The target was an Fe2OG dioxygenase domain-containing protein from Pentapetalae.

Target sequence: MTALRYFPATEEEDNGIAPHQDGNCITFVFQDEAGGLEVCRDGVSWIPATPKPGAIVVNVGDVIQVLSNNKFKSATHRVIRPKGRSRYSYAFFYNLLGEKMVEPLLQFTEHLGELPKYRKFQYGEYMQLRMRNKSHPPENPKDVIHITHYSIN

Starting binder: MADEFVLIIFRPEDNRVVLIGPDGEPLVRDTPDPEERLRRLRRALRDRDPEAIEEFLRELLEV

Predicted structure:
Amino acid sequence: MTALRYFPATEEEDNGIAPHQDGNCITFVFQDEAGGLEVCRDGVSWIPATPKPGAIVVNVGDVIQVLSNNKFKSATHRVIRPKGRSRYSYAFFYNLLGEKMVEPLLQFTEHLGELPKYRKFQYGEYMQLRMRNKSHPPENPKDVIHITHYSIN
Amino acid sequence: MADEFVLIIFRPEDNRVVLIGPDGEPLVRDTPDPEERLRRLRRALRDRDPEAIEEFLRELLEV
């Protein structure tokens, strides 16, 4: 469980969390009324997760994208700091154990009459590939490893 | 209706779940006992159980 505190922009130079995609399974975000969490799939339009009392935001990660056979898509997230006040949120990050095998679920394949869109893979292998992107960034951005490494088509 | 979703918002105060598509279009659904669903999901995630994740995803789409 991770608690995050962001300072108002006028008090610090940090701008919350830069845009990124989650390589983990799923993230739960409990944000206060200051808000600031946004998600974007297309790289252009940002959708605010507008805060409401008691609302819980569920950010889809790469694992859920595979399990759901693309019915849920991992999207880029960012946090925008509100002007003039502190922002508080709590995030719970969920990951599988490295030895777990990941593949599309029957609910999203056979039960829907659809073929799997991903080959089966070990979660630990994917985590290692993702860490290599950071430690040894490829010169060509198209060589960055994403979850599409396991796509069948 | 939207075929894919990028964001999920549980609103226990309203007994609703909101599924957001890639262009921001919301699909709002009534969900019975959202606090119990969230408790079950949090327990499943704490226990790192892929079958409980499957159950969550299945229930979410049936809403």
């Amino acid at each position: 469980m991770t608690a995050l505190r962001y300072f108002p922009a006028t008090e610090e130079e940090d701008n919350g969390i830069a845009p990124h995609q989650d390589g983990n399974c799923i993230t739960f975000v409990f944000q206060d009324e200051a808000g600031g969490l946004e998600v974007c799939r297309d790289g252009v339009s940002w959708i605010p997760a507008t805060p409401k009392p008691g609302a819980i935001v569920v950010n889809v990660g790469d694992v859920i994208q595979v399990l759901s056979n693309n019915k849920f898509k991992s999207a880029t997230h960012r946090v925008i700091r509100p002007k003039g006040r502190s922002r508080y949120s709590y995030a719970f990050f969920y990951n599988l154990l490295g030895e777990k095998m990941v593949e599309p679920l029957l609910q999203f394949t056979e039960h829907l009459g659809e073929l799997p869109k991903y080959r089966k893979f070990q979660y630990g292998e994917y985590m290692q590939l993702r860490m290599r992107n950071k430690s040894h960034p490829p010169e060509n951005p198209k060589d960055v490893i994403h979850i599409t490494h396991y796509s069948i088509n | 209706m939207a075929d894919e979703f990028v964001l999920i918002i549980f609103r226990p105060e309203d007994n609703r779940v909101v599924l957001i598509g890639p262009d921001g279009e919301p699909l709002v659904r009534d969900t019975p006992d959202p606090e119990e669903r969230l408790r079950r999901l949090r327990r499943a995630l704490r226990d790192r159980d892929p079958e409980a994740i499957e159950e969550f995803l299945r229930e979410l789409l049936e809403v």

All the structures and binding effects that follow were computed, not measured.

## Mutant 1: I8L and L61F

We begin with I8L, in the binder's first strand, and L61F, in its second helix, which together ranked lower than the starting design. Leu8 kept the backbone hydrogen bonding to target Val58 but stopped packing against it. Phe61 still met target Phe72 and Phe108 but let go of Lys71. Either loss could have mattered, and the starting design remained the incumbent, our best so far.

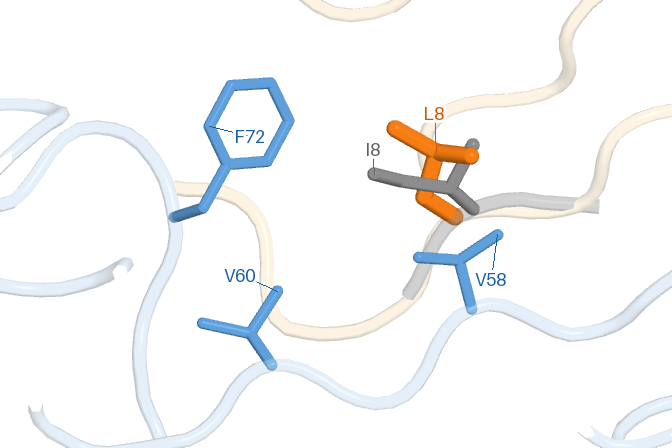
I8L, with the old side chain gray, the new one orange, and target Val58, Val60 and Phe72 blue. Each close-up shows one of several predicted models, with close polar atoms joined by dashes; a bond that most other predictions lack is treated as absent in the text.

## Mutant 2: V6P

V6P, in the first strand, was predicted to be damaging. Valine had rested against target Arg41 and Ala75; with proline, the binder could not be placed reliably. Proline restricts the backbone, so it may have distorted a strand whose Phe5 and Ile8 hydrogen-bonded to the target's backbone.

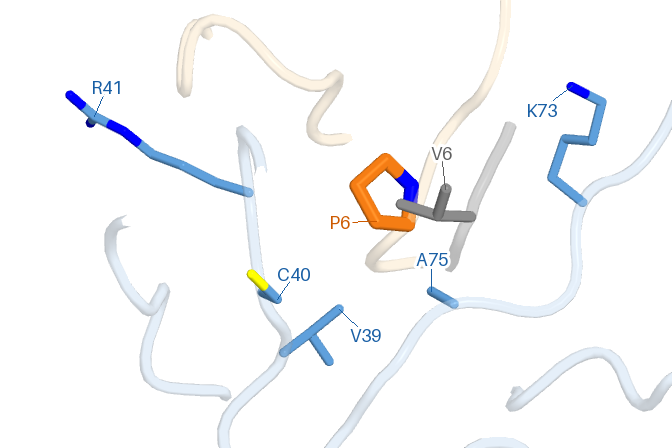
V6P beside target Arg41, Lys73 and Ala75.

## Mutant 3: R46E and P50Y

Next came R46E in the first helix and P50Y in the second, and this mutant ranked higher. Neither old residue had engaged the target consistently. Now Glu46 packed against target Tyr94 and hydrogen-bonded to it, while Tyr50 lay against target Leu96 and Lys100. A carboxylate suits a tyrosine hydroxyl, and a ring can cover aliphatic side chains, so either swap could have helped. Both entered the incumbent.

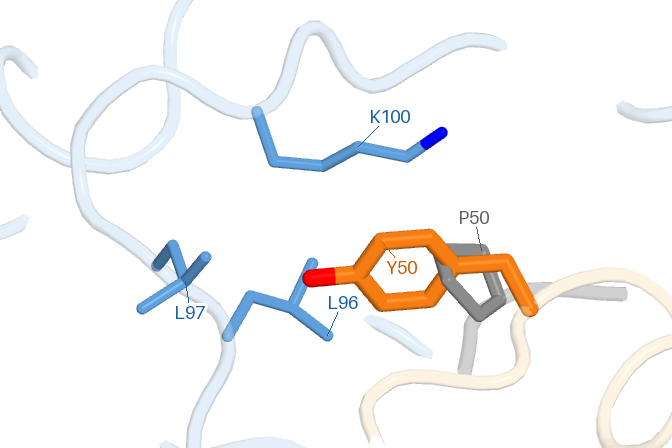
P50Y with target Leu96, Leu97 and Lys100.

## Mutant 4: P22V

The loop swap P22V was predicted to be advantageous. Proline had grazed target Arg41 and Ile47, and valine just as lightly brushed Arg41 and Lys73. Elsewhere, binder Leu7 regained a contact with target Val57. These small shifts hardly explain the gain, though a less constrained loop may have helped. Val22 was carried forward.

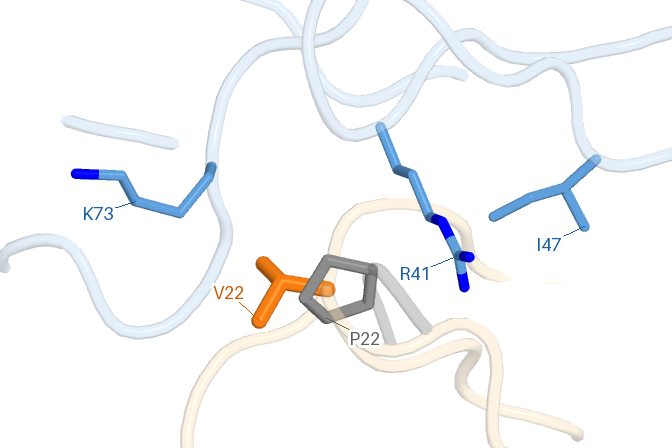
P22V near target Arg41, Ile47 and Lys73.

## Mutant 5: L38F

In the first helix, L38F was predicted to be tolerated, ranking about level with the incumbent. Leucine had scarcely reached target Ile56, whereas phenylalanine packed against Phe28, Phe30 and Ile56. Notice that a fuller set of hydrophobic contacts brought no clear benefit. The incumbent kept Leu38.

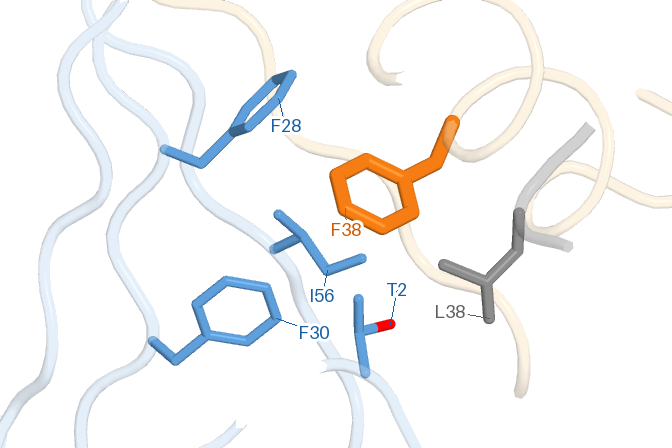
L38F among target Phe28, Phe30 and Ile56.

## Mutant 6: V22E and L41G

Combining V22E in the loop with L41G in the first helix gave a mutant that ranked lower. Glu22 formed salt bridges with target Arg41 and Lys73, which valine had only skimmed. But binder Gly41 lost leucine's packing against target Phe28. Glycine also tends to loosen helices, so its cost plausibly outweighed any gain from the bridges, although neither swap was tested alone. Both were dropped.

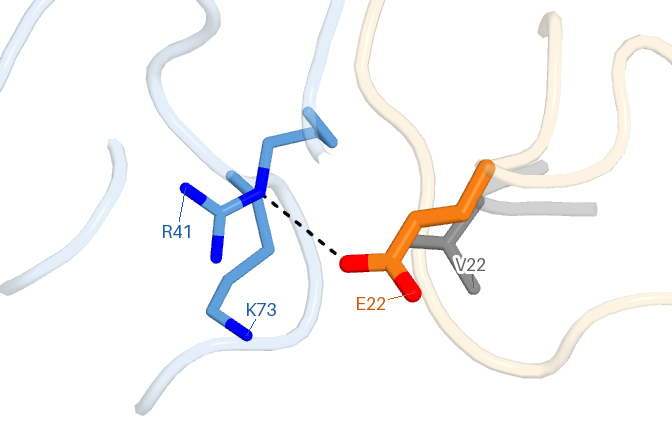
V22E with target Arg41 and Lys73.

## Mutant 7: V6E and L7Q

The neighbouring strand swaps V6E and L7Q were predicted to be severely damaging. Glu6 kept valine's contact with target Ala75 and added Val39. Gln7 stayed against target Val57 and hydrogen-bonded to Asn59, but gave up leucine's packing with Val39 and Ala49. Polar groups probably sat poorly on this largely hydrophobic surface, though we cannot apportion the blame.

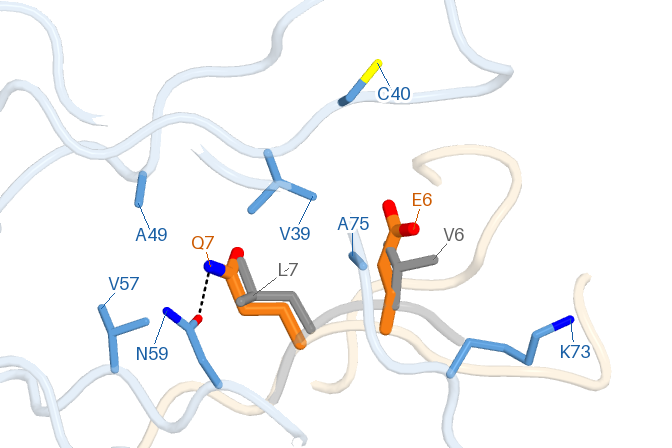
V6E and L7Q with target Val39, Ala49, Val57, Asn59 and Ala75.

## Mutant 8: L19E and V22I

With L19E in the second strand and V22I in the loop, the design ranked far lower. Binder Leu19 had leaned on target Phe72, while Val22 had been marginal to the interface. The mutant had no dependable placement, so its contacts are uncertain. Putting a charge beside an aromatic patch is the likelier culprit, but the isoleucine cannot be cleared.

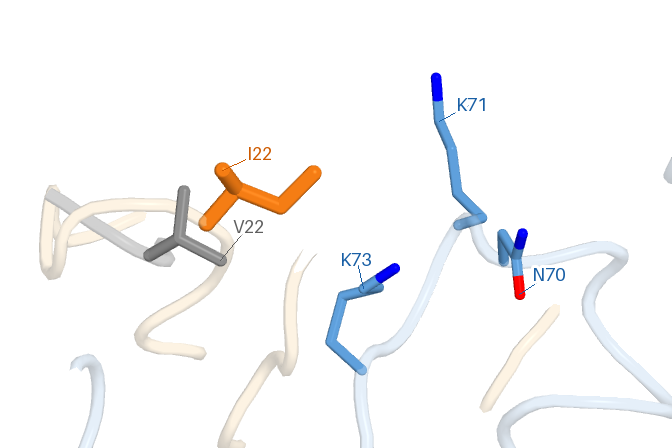
V22I, with the mutant laid onto the earlier design's pose, near target Asn70, Lys71 and Lys73.

## Mutant 9: L57I

L57I, in the second helix, was predicted to be strongly damaging. Leucine had contacted target Ile26 and Phe28; isoleucine retained only Ile26. The two are the same size, but isoleucine branches next to the backbone, which may have suited both the helix and this hydrophobic patch less well.

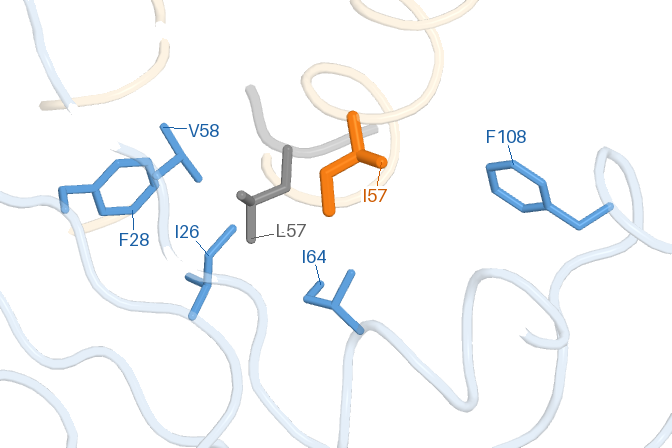
L57I among target Ile26, Phe28, Ile64 and Phe108.

## Mutant 10: D3E

Near the binder's amino terminus, D3E left the ranking essentially unchanged. Aspartate had made a backbone hydrogen bond with target Lys71, which glutamate only brushed. Meanwhile binder Val22 gained a backbone hydrogen bond with target Arg41, perhaps compensating. Asp3 stayed.

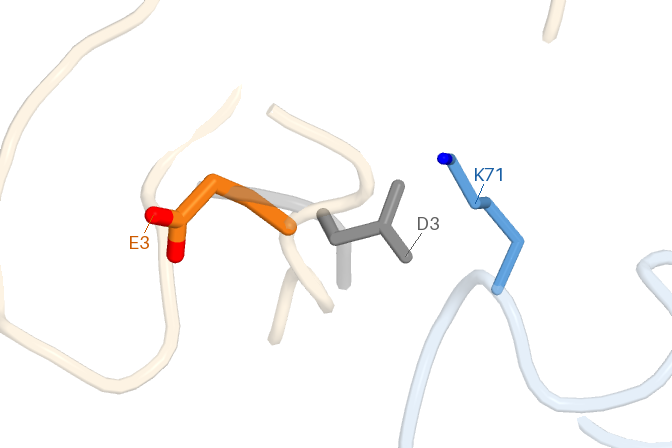
D3E next to target Lys71.

## Mutant 11: E62D

At the end of the second helix, E62D was predicted to be tolerated, with no real change in rank. Glutamate had only grazed target Gln107, and aspartate made no lasting contact, so there was apparently little to lose. The swap was not kept.

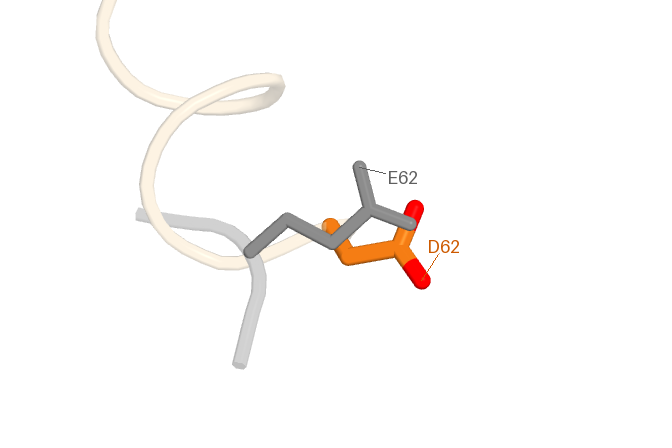
E62D, with the old binder laid onto the new pose and no target residue close enough to draw.

## Mutant 12: L57V

L57V, in the second helix, ranked lower than the incumbent. Valine held on to target Ile26 and picked up Ile64, but lost Phe28, as isoleucine had. Both results suggest a preference for leucine's shape over branching near the backbone. The contacts do not establish why valine suffered less.

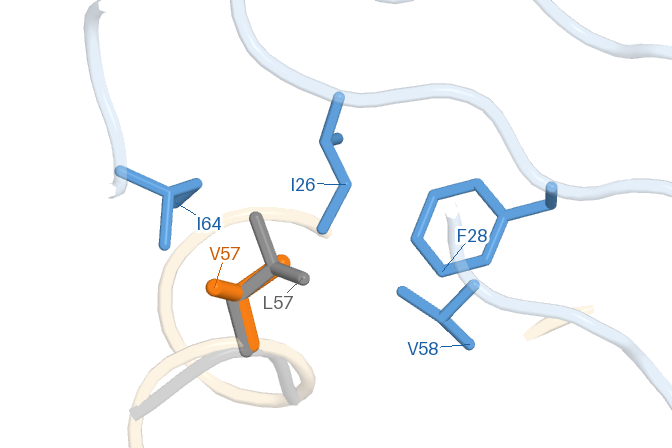
L57V among target Ile26, Phe28, Val58 and Ile64.

## Mutant 13: E54D

In the same helix, E54D ranked far lower. In the incumbent, Glu54 formed a salt bridge with target Lys100; with aspartate, no trustworthy arrangement of the complex emerged. The charge was the same but the side chain a carbon shorter, so lost reach, or aspartate's weaker taste for helices, may have been responsible.

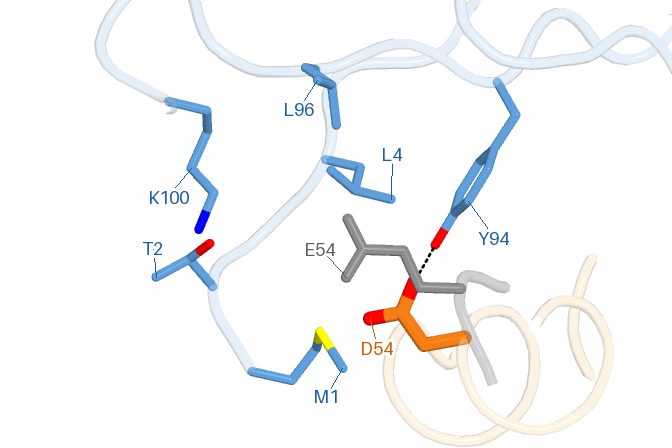
E54D near target Tyr94, Leu96 and Lys100.

## Mutant 14: L61W

L61W, late in the second helix, was predicted to be advantageous. Leucine had packed against target Phe72 and Phe108, and tryptophan kept both while extending to Lys71 and Leu112. Its broad ring probably covered this patch more fully. The earlier Phe61 had not reached as far, although its pairing with I8L prevents a clean comparison. Trp61 joined the incumbent.

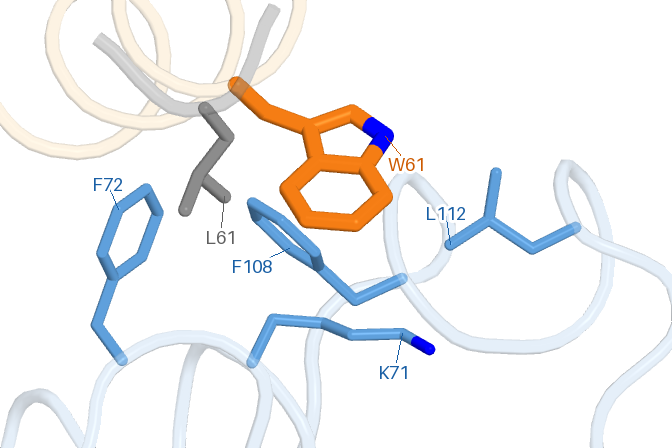
L61W, with the old binder laid onto the new pose, beside target Lys71, Phe72, Phe108 and Leu112.

## Mutant 15: E4Q and F5Y

E4Q in the opening loop and F5Y in the first strand together ranked about even with the incumbent. Gln4 traded a salt bridge with target Lys73 for packing against Lys73 and Asn70 and a hydrogen bond to Asn70's backbone. Tyr5 preserved phenylalanine's backbone pairing and its contact with target Phe72. Much of the local fit thus seemed intact, but neither swap was adopted.

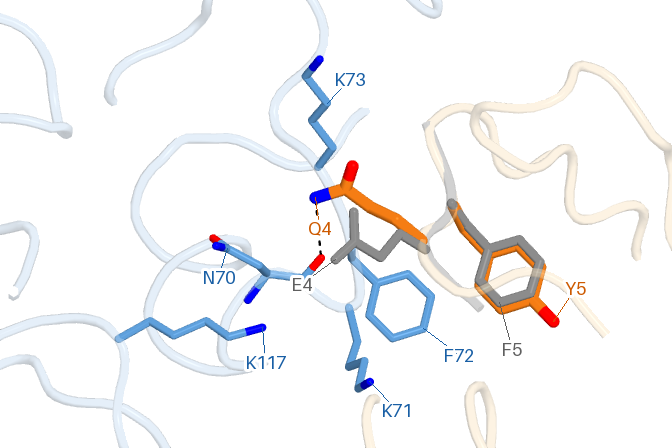
E4Q and F5Y with target Asn70, Lys71, Phe72 and Lys73.

## Mutant 16: D3Q

D3Q, in the opening loop, was predicted to be tolerated, without improving the rank. In this incumbent, Asp3 formed a salt bridge with target Lys71 but also sat near the like-charged target Glu114. Neutral glutamine, only skimming Lys71, removed attraction and repulsion together, and these may have cancelled. Asp3 remained.

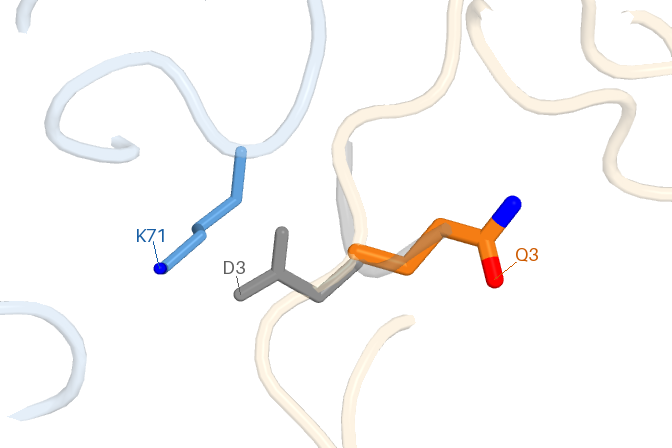
D3Q beside target Lys71.

## What the predictions favored

The best design carried P22V, R46E, P50Y and L61W. It ranked far higher than the start, and its interface was predicted with confidence.

Final binder: MADEFVLIIFRPEDNRVVLIGVDGEPLVRDTPDPEERLRRLRRALEDRDYEAIEEFLRELWEV

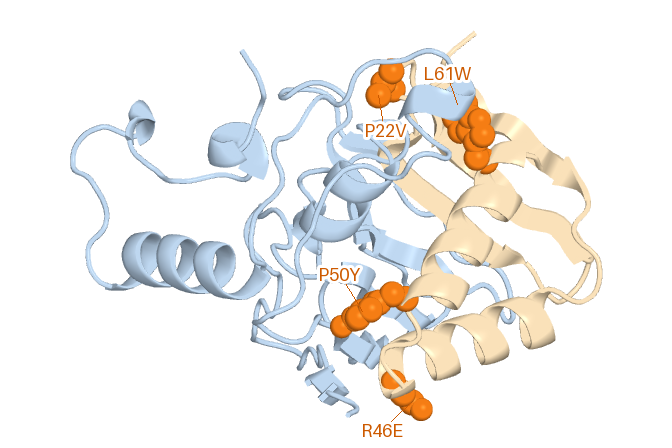
The final complex, with the target pale blue, the binder pale orange, and side chains that differ from the start as orange spheres.

So what did this target want? The predictions favored a binder strand paired with the target's backbone: Phe5 with target Lys71 and Lys73, Ile8 with target Val58, and Phe10 with target Ile56. Between them, hydrophobic Val6 and Leu7 fared better than proline at position 6 or a polar pair.

On the helices, they favored binder Leu41 and Leu45 against target Ile26 and Phe28, leucine specifically at 57, and tryptophan at 61 over target Phe72 and Phe108. Around that hydrophobic core, they preferred glutamate to aspartate at binder position 54, valine to proline at 22, and the combination of Glu46 and Tyr50 facing target Tyr94, Leu96 and Lys100.

Binder positions 3, 4, 38 and 62 accepted the swaps tried without benefit, as did position 5 with tyrosine. The predictions argued against isoleucine or valine at 57 and, with the caution due to paired swaps, against glycine at 41 or a charge at 19. Where the binder was modelled as fitting closely, they favored matching a side chain's shape and reach as well as its chemical class.